Engineer: The target is the restriction modification system DNA specificity subunit from Lactobacillus amylovorus.

Target sequence: MIKKFDEVFVDKTRLGKKIPKEEYKKKGKYIIIDQGKDKIAGFTDNEDGIFTDVPTIIFGDHTRIIKYIDKPFFLGADGVKVLKSKINNANYKYLYYALKAAYIPNTGYNRHFKWLKKVSINYPSFEKTKTNC

Starting minibinder: NEEEEEKALEKLLEEMQEVDRKADDLLDIVYEKKEENKDNPEVVKILDKEKEIIMEIRNERMAKLILKAFSQ

Folding the sequences together gives this model.
Amino acid sequence: MIKKFDEVFVDKTRLGKKIPKEEYKKKGKYIIIDQGKDKIAGFTDNEDGIFTDVPTIIFGDHTRIIKYIDKPFFLGADGVKVLKSKINNANYKYLYYALKAAYIPNTGYNRHFKWLKKVSINYPSFEKTKTNC
Amino acid sequence: NEEEEEKALEKLLEEMQEVDRKADDLLDIVYEKKEENKDNPEVVKILDKEKEIIMEIRNERMAKLILKAFSQ
């Protein structure tokens, strides 16, 4: 069934604490997820503001990079969008690949989330058993 | 029937995971070459174009797999 982005996803970015890039550590208690190519951008020993509602999908507003994250994390300082699904017991691995299938125009170093919000997602019409990884 | 639909989705996920894995292997090579050539802006520019092409092909393959799976 074809669904609009806003029928499938909700932006939960404000629920996670952003760590300034100058504060990233090479080792620490918790991982930091940003919009860059590496899955884990760094680490922090901060105790407050960790995002725990995983699995989740990360969109890089400037990079158009999409990540699947299944462990609690802090946000990088810039350009990270945190997406949860409105679908009960959603298959987040499917949603991750379905977003990668979407066309997002490359407008250089600009914000791209406005284009992502215009895509449609084809989601299975039957009730989904959980297969989250 | 729900069991057949669930198996079809699992197969689709496996196919999409394989497309993603192959693209990641190619991107790892591109990033390694970028580090080797970081002081050469013209080579870095070409490698950034290669990265974009790899991502575009991956995305098109995923879109085709999804379209095929839901066209039946």
């Amino acid at each position: 069934m074809i669904k609009k982005f806003d029928e499938v996803f909700v932006d939960k970015t404000r629920l996670g604490k952003k760590i300034p890039k100058e504060e990233y550590k090479k080792k620490g208690k918790y991982i930091i997820i940003d919009q860059g190519k590496d899955k884990i951008a760094g680490f922090t020993d901060n105790e407050d503001g960790i995002f725990t509602d995983v699995p989740t999908i990360i969109f890089g507003d400037h990079t158009r990079i999409i990540k699947y994250i299944d462990k609690p994390f802090f946000l990088g300082a810039d350009g990270v969008k945190v997406l949860k699904s409105k679908i009960n017991n959603a298959n987040y691995k499917y949603l991750y690949y379905a977003l990668k299938a979407a066309y997002i125009p490359n407008t250089g170093y600009n914000r791209h989330f406005k284009w992502l919000k215009k895509v449609s997602i084809n989601y299975p019409s039957f009730e989904k058993t959980k297969t989250n990884c | 029937n729900e069991e057949e639909e669930e198996k079809a989705l699992e197969k689709l996920l496996e196919e999409m995971q394989e497309v993603d894995r192959k693209a990641d292997d190619l991107l790892d090579i591109v990033y390694e070459k970028k580090e080797e050539n970081k002081d050469n802006p013209e080579v870095v520019k070409i490698l950034d174009k290669e990265k974009e092409i790899i991502m575009e092909i991956r995305n098109e393959r995923m879109a085709k797999l999804i379209l095929k799976a839901f066209s039946q």

Analyst: The structures and binding effects here are model predictions, so experiments could show something different.

Engineer: How is predicted binding affected by M16Q, in the binder's first helix?

Analyst: Very negatively. M16 rests against the target's Y94 and Y97, and with glutamine there is no reliable bound structure. A polar amide probably suits those aromatic rings less than methionine's greasy chain. The starting sequence remains the working design.

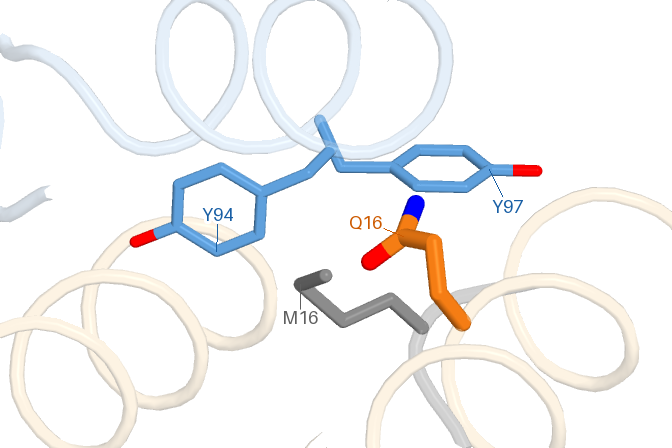
M16Q beside target Y94 and Y97, overlaid on the earlier pose, with the old side chain gray, the new one orange and target residues blue. Dashes in these pictures mark polar contacts in a single prediction; a bond that most other predictions lack is treated as absent in the text.

Engineer: Does F70L, in the second helix, weaken or strengthen modelled binding?

Analyst: It weakens it greatly, so we keep F70. That ring nestles among the target's Y94, N122, Y123 and P124, while the mutant cannot be placed with confidence. Leucine is hydrophobic too, which suggests the ring's size and flat shape matter.

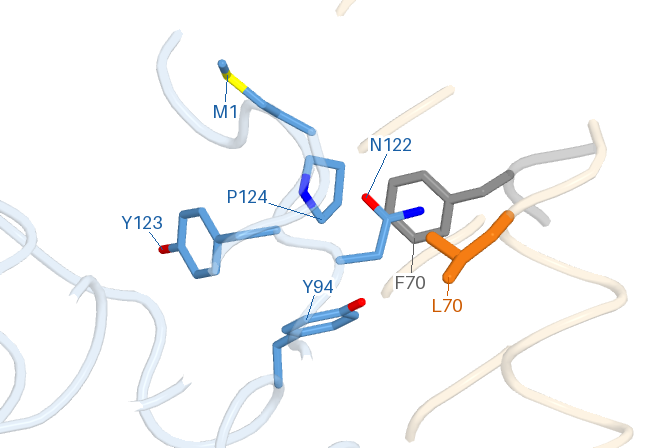
F70L with target M1, Y94, N122, Y123 and P124.

Engineer: My claim is that L9F with R58E is predicted to beat the working design. Agree or disagree?

Analyst: Agree, by a wide margin, and this becomes the working design. In the first helix, F9 keeps leucine's contacts with target Y94, P124 and F126 and adds N91 and T129. In the second, R58 sits near the target's equally positive K100, whereas E58 forms a salt bridge with it. Fuller packing and relieved repulsion are both plausible, but I can't divide the credit.

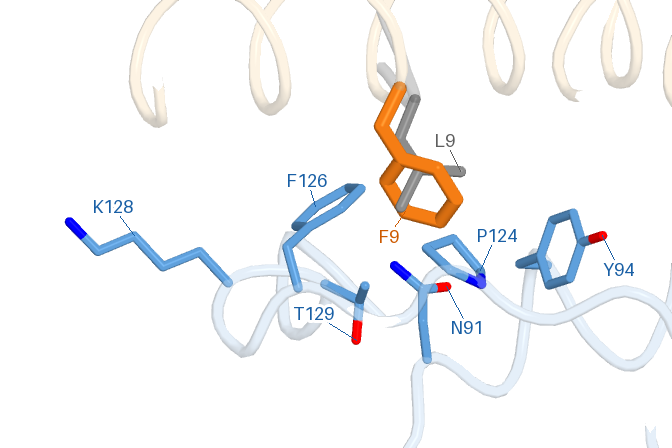
L9F with target N91, Y94, P124, F126, K128 and T129.

Engineer: Is the N59M, M62W mutant worth synthesizing for tighter binding?

Analyst: No, it is expected to bind far worse. In the second helix, N59 hydrogen-bonds to the target backbone at K100 and A102, and M62 lies against Y97, K100 and A101. The mutant has no dependable pose. Methionine cannot replace those hydrogen bonds and tryptophan may crowd the surface, so either could be responsible.

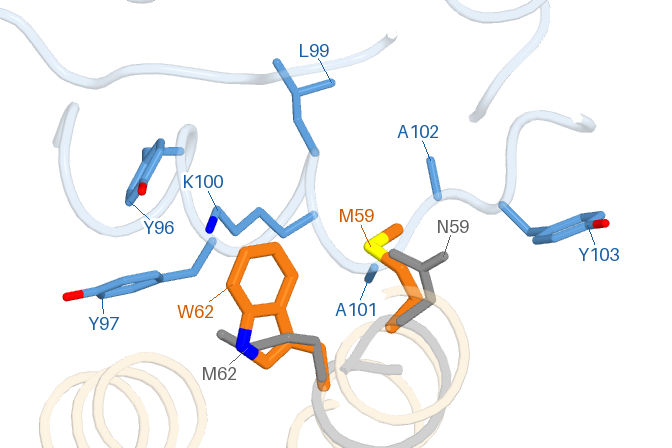
N59M and M62W overlaid on the earlier pose, with target Y96, Y97 and L99 through Y103.

Engineer: What do L13Y and F70H together do to predicted binding?

Analyst: They hurt it badly, and we drop both. L13, in the first helix, touches target Y94 and Y97, and F70 fills the site by Y123, but no convincing complex emerges after the change. Tyrosine may be too bulky, or histidine too small and polar.

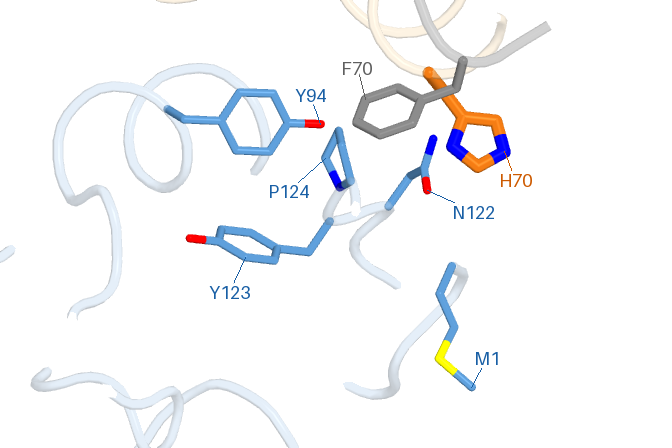
F70H with target M1, Y94, N122, Y123 and P124.

Engineer: Do E5I and M16I weaken or strengthen binding in the model?

Analyst: They weaken it sharply. Both first-helix positions keep their target partners, F126 for I5 and Y94 and Y97 for I16, but the binder shifts. Its F9 trades N91 for Y123, and its L13 leaves Y97. Branched isoleucine may fit the tyrosines less well than flexible methionine, though E5I could contribute. Neither is kept.

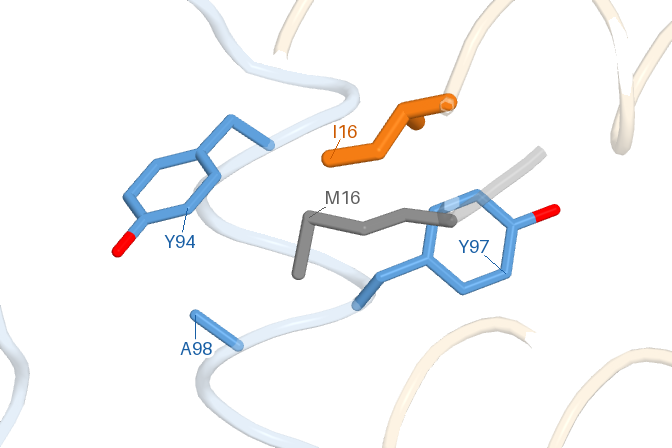
M16I with target Y94, Y97 and A98.

Engineer: Suppose I claim E56K is a better predicted binder than the working design. Do you agree?

Analyst: Yes, it is better, and we carry it forward. E56, in the second helix, has no consistent target partner, whereas K56 lies against the target's Y103. Lysine's long chain and positive charge both suit an aromatic ring, which may explain the gain.

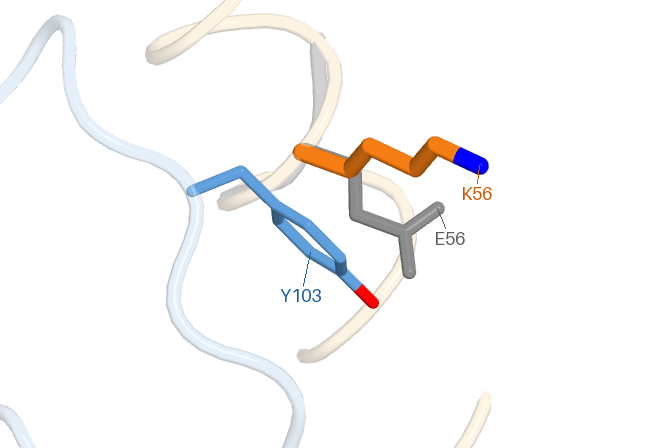
E56K with target Y103.

Engineer: Would Q17L with D20R be worth making for higher affinity?

Analyst: No, predicted binding is much worse. In the first helix, Q17 only grazes target Y97, but D20 touches Y97, hydrogen-bonds to Y96 and forms a salt bridge with K100. The mutant finds no trustworthy pose. I suspect arginine repels K100, although its effect isn't separated from leucine's.

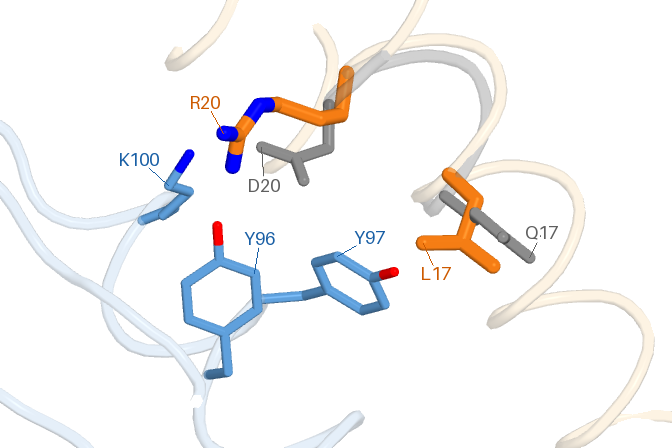
D20R and Q17L overlaid on the earlier pose, with target Y96, Y97 and K100.

Engineer: How does Y31Q affect computed binding?

Analyst: Negatively, so Y31 stays. This first-helix ring leans on the target's K37, while glutamine merely brushes D38. The binder's D20 also loses its contact with target Y96. A broad ring probably offers the lysine chain a better surface than an amide does.

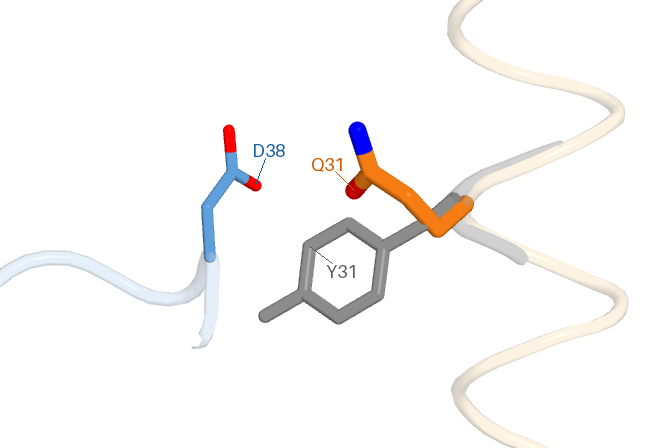
Y31Q with target D38, the old binder overlaid on the new pose.

Engineer: Is F9I with F70M predicted to weaken or strengthen binding?

Analyst: To weaken it severely, so both rings stay. Of F9's target partners N91, Y94, P124 and F126, isoleucine retains only F126. M70 still meets N122, Y123 and P124 and reaches M1, but loses Y94. Both substitutions thus withdraw from Y94, and a new contact there from the binder's I66 apparently cannot compensate.

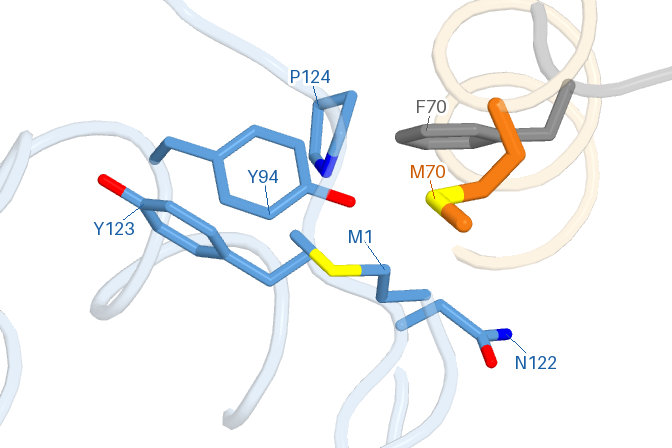
F70M with target M1, Y94, N122, Y123 and P124.

Engineer: Next claim: E52K with E58L outdoes the working design in predicted binding. Agree or disagree?

Analyst: Disagree; it is far worse and is set aside. E52, in the second helix, forms a salt bridge with target R64 and a hydrogen bond to N106, while K52 holds no lasting contact. L58 hardly reaches K100, the salt-bridge partner of E58. Removing both acids from this positive surface is the likely cost.

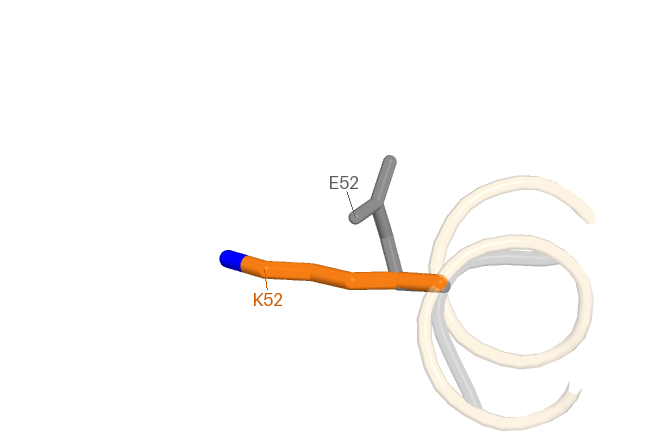
E52K, with the old binder overlaid on the new pose and no target residue near enough to draw.

Engineer: Is Q17E worth synthesizing if I want a tighter binder?

Analyst: Probably not; predicted binding is about unchanged. Glutamine and glutamate both just skim the target's Y97, so the added charge seems to find no partner. We keep Q17.

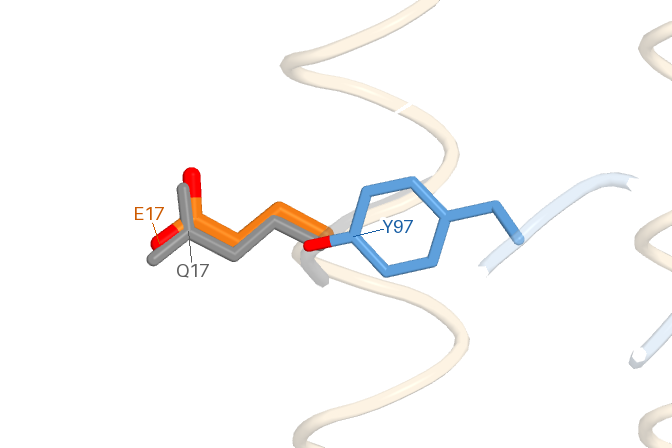
Q17E with target Y97.

Engineer: How does modelled binding respond to L13R with Y31W?

Analyst: Very poorly, and neither is kept. L13 contacts target Y94 and Y97, and Y31 contacts K37, but the mutant's placement is unreliable. Arginine puts a long, charged chain into an aromatic patch near the target's K93, which may be unfavorable. Tryptophan's share is unknown.

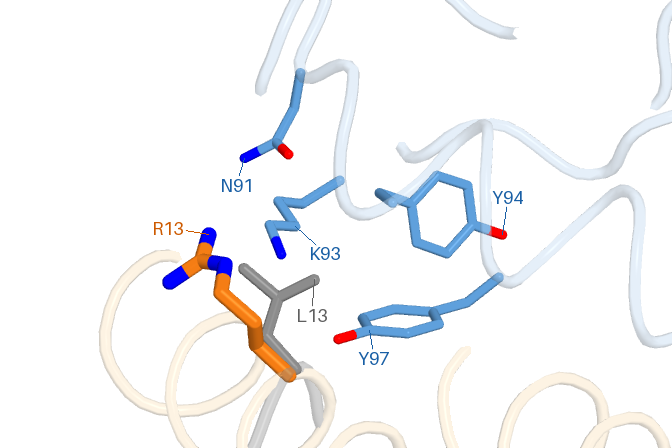
L13R overlaid on the earlier pose, with target N91, K93, Y94 and Y97.

Engineer: Should I expect M62W with F70Y to weaken or strengthen binding?

Analyst: Expect a large weakening, so we leave both out. With M62 changed beside target A101 and F70 changed beside Y123, no credible bound arrangement remains. Both replacements are larger, and tyrosine adds a polar hydroxyl, so crowding is plausible. Tryptophan at 62 again appears in a poor mutant, but never alone.

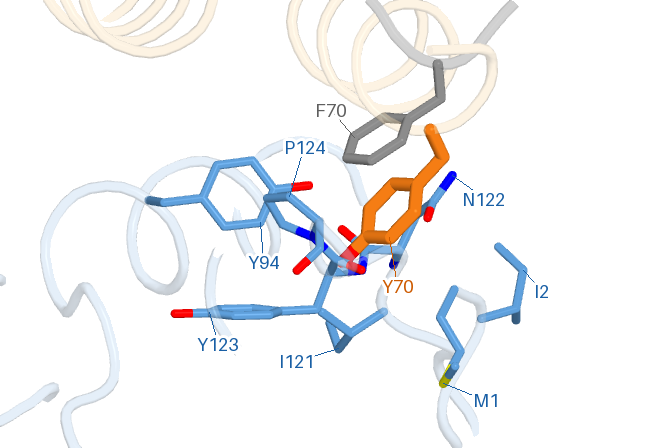
F70Y overlaid on the earlier pose, with target M1, I2, Y94 and I121 through P124.

Engineer: I claim E52S improves on the working design's predicted binding. Agree?

Analyst: Disagree; it is much worse, and E52 stays. Short, neutral serine loses both the salt bridge to target R64 and the hydrogen bond to N106. The binder's L13 and D20 also slip off target Y97 and Y96, respectively. This single substitution suggests that glutamate's charge and reach matter in their own right.

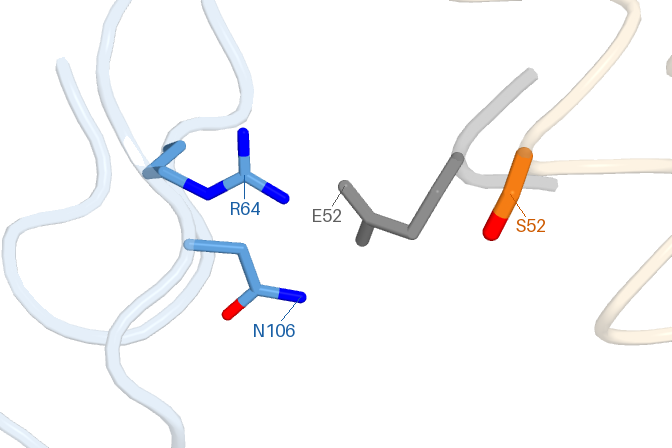
E52S with target R64 and N106.

Engineer: For tighter binding, is F9M with N59L worth making?

Analyst: No, it is predicted to be far worse. M9 keeps target Y94, P124 and F126 but loses N91. L59 touches A101, A102 and Y103, giving up asparagine's backbone hydrogen bonds to K100 and A102. The missing ring, the missing bonds or leucine's shape could each contribute.

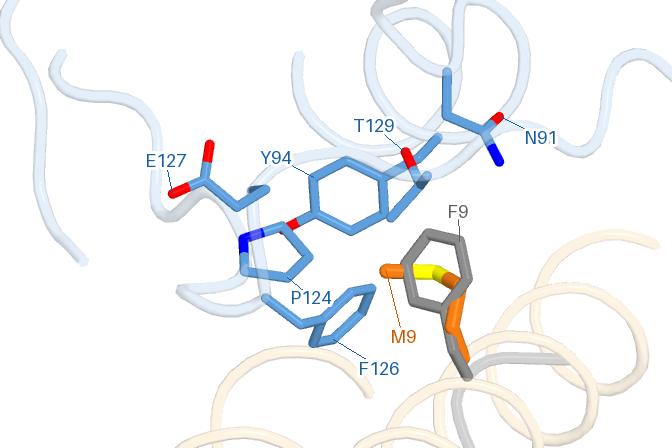
F9M with target N91, Y94, P124, F126, E127 and T129.

Engineer: How is predicted binding affected by L13I with N59A?

Analyst: Positively, and this becomes the working design. I13 keeps target Y94 but leaves Y97. A59 gives up the backbone hydrogen bonds and sits against A101 and Y103, while the binder's E52 gains a hydrogen bond to Y103. So asparagine's bonds are dispensable here, as is the one from binder D20 to target Y96, which also disappears. Small alanine may let the helix settle where methionine and leucine do not, but each comes paired with another substitution.

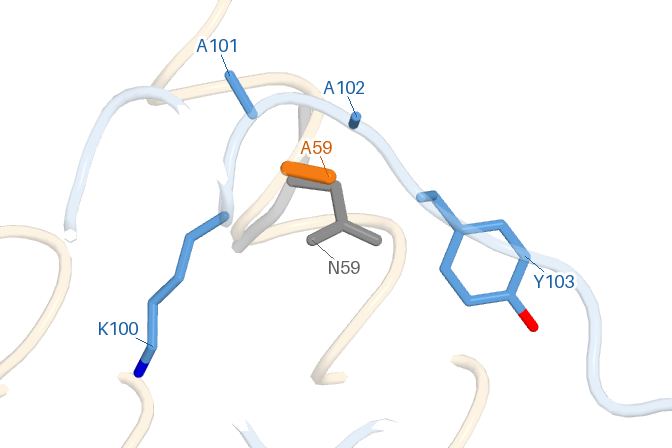
N59A with target K100, A101, A102 and Y103.

Engineer: Do E5K and D20E weaken or strengthen computed binding?

Analyst: They weaken it, so neither is adopted. K5 touches target F126 just as E5 does. E20 keeps the K100 salt bridge and Y97 contact, and adds hydrogen bonds to Y96 and Y97. The contacts don't explain the decline.

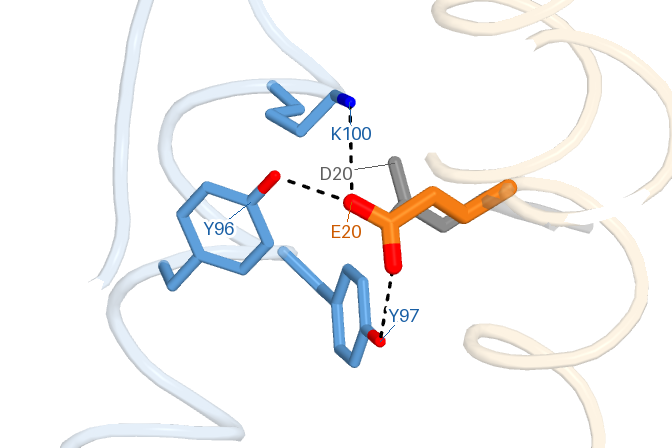
D20E with target Y96, Y97 and K100.

Engineer: Which design comes out best overall?

Analyst: The one carrying L9F, L13I, E56K, R58E and N59A, with a confidently modelled interface and far better predicted binding than the start.

Final sequence: NEEEEEKAFEKLIEEMQEVDRKADDLLDIVYEKKEENKDNPEVVKILDKEKEIIMKIEAERMAKLILKAFSQ

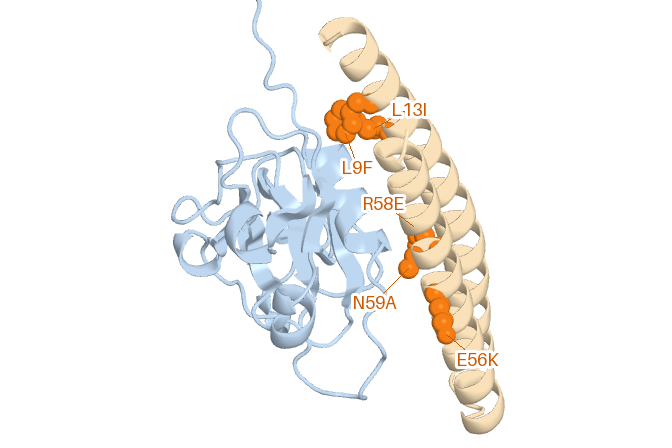
The final complex, with the target pale blue, the binder pale orange and side chains that differ from the start as orange spheres.

Engineer: What does this target want from a binder?

Analyst: The predictions favor hydrophobic cover for the target's Y94, Y97, P124 and F126, supplied by phenylalanines at binder positions 9 and 70, methionine at 16, and isoleucine or leucine at 13. Nearby, binder M62 and I66 cover target A101 and A98.

They also favor acids facing the target's positive residues: E52 for R64, and D20 and E58 for K100, where the binder's D24 joins in. Lysine at 56 and alanine at 59 suit the target's Y103, and tyrosine at 31 suits its K37.

They argue against replacing F70, putting glutamine at 16, stripping away those acids, or adding bulk at 13 and 62. The evidence is most direct for M16, Y31, E52, K56 and F70, each changed alone; the other preferences are less certain.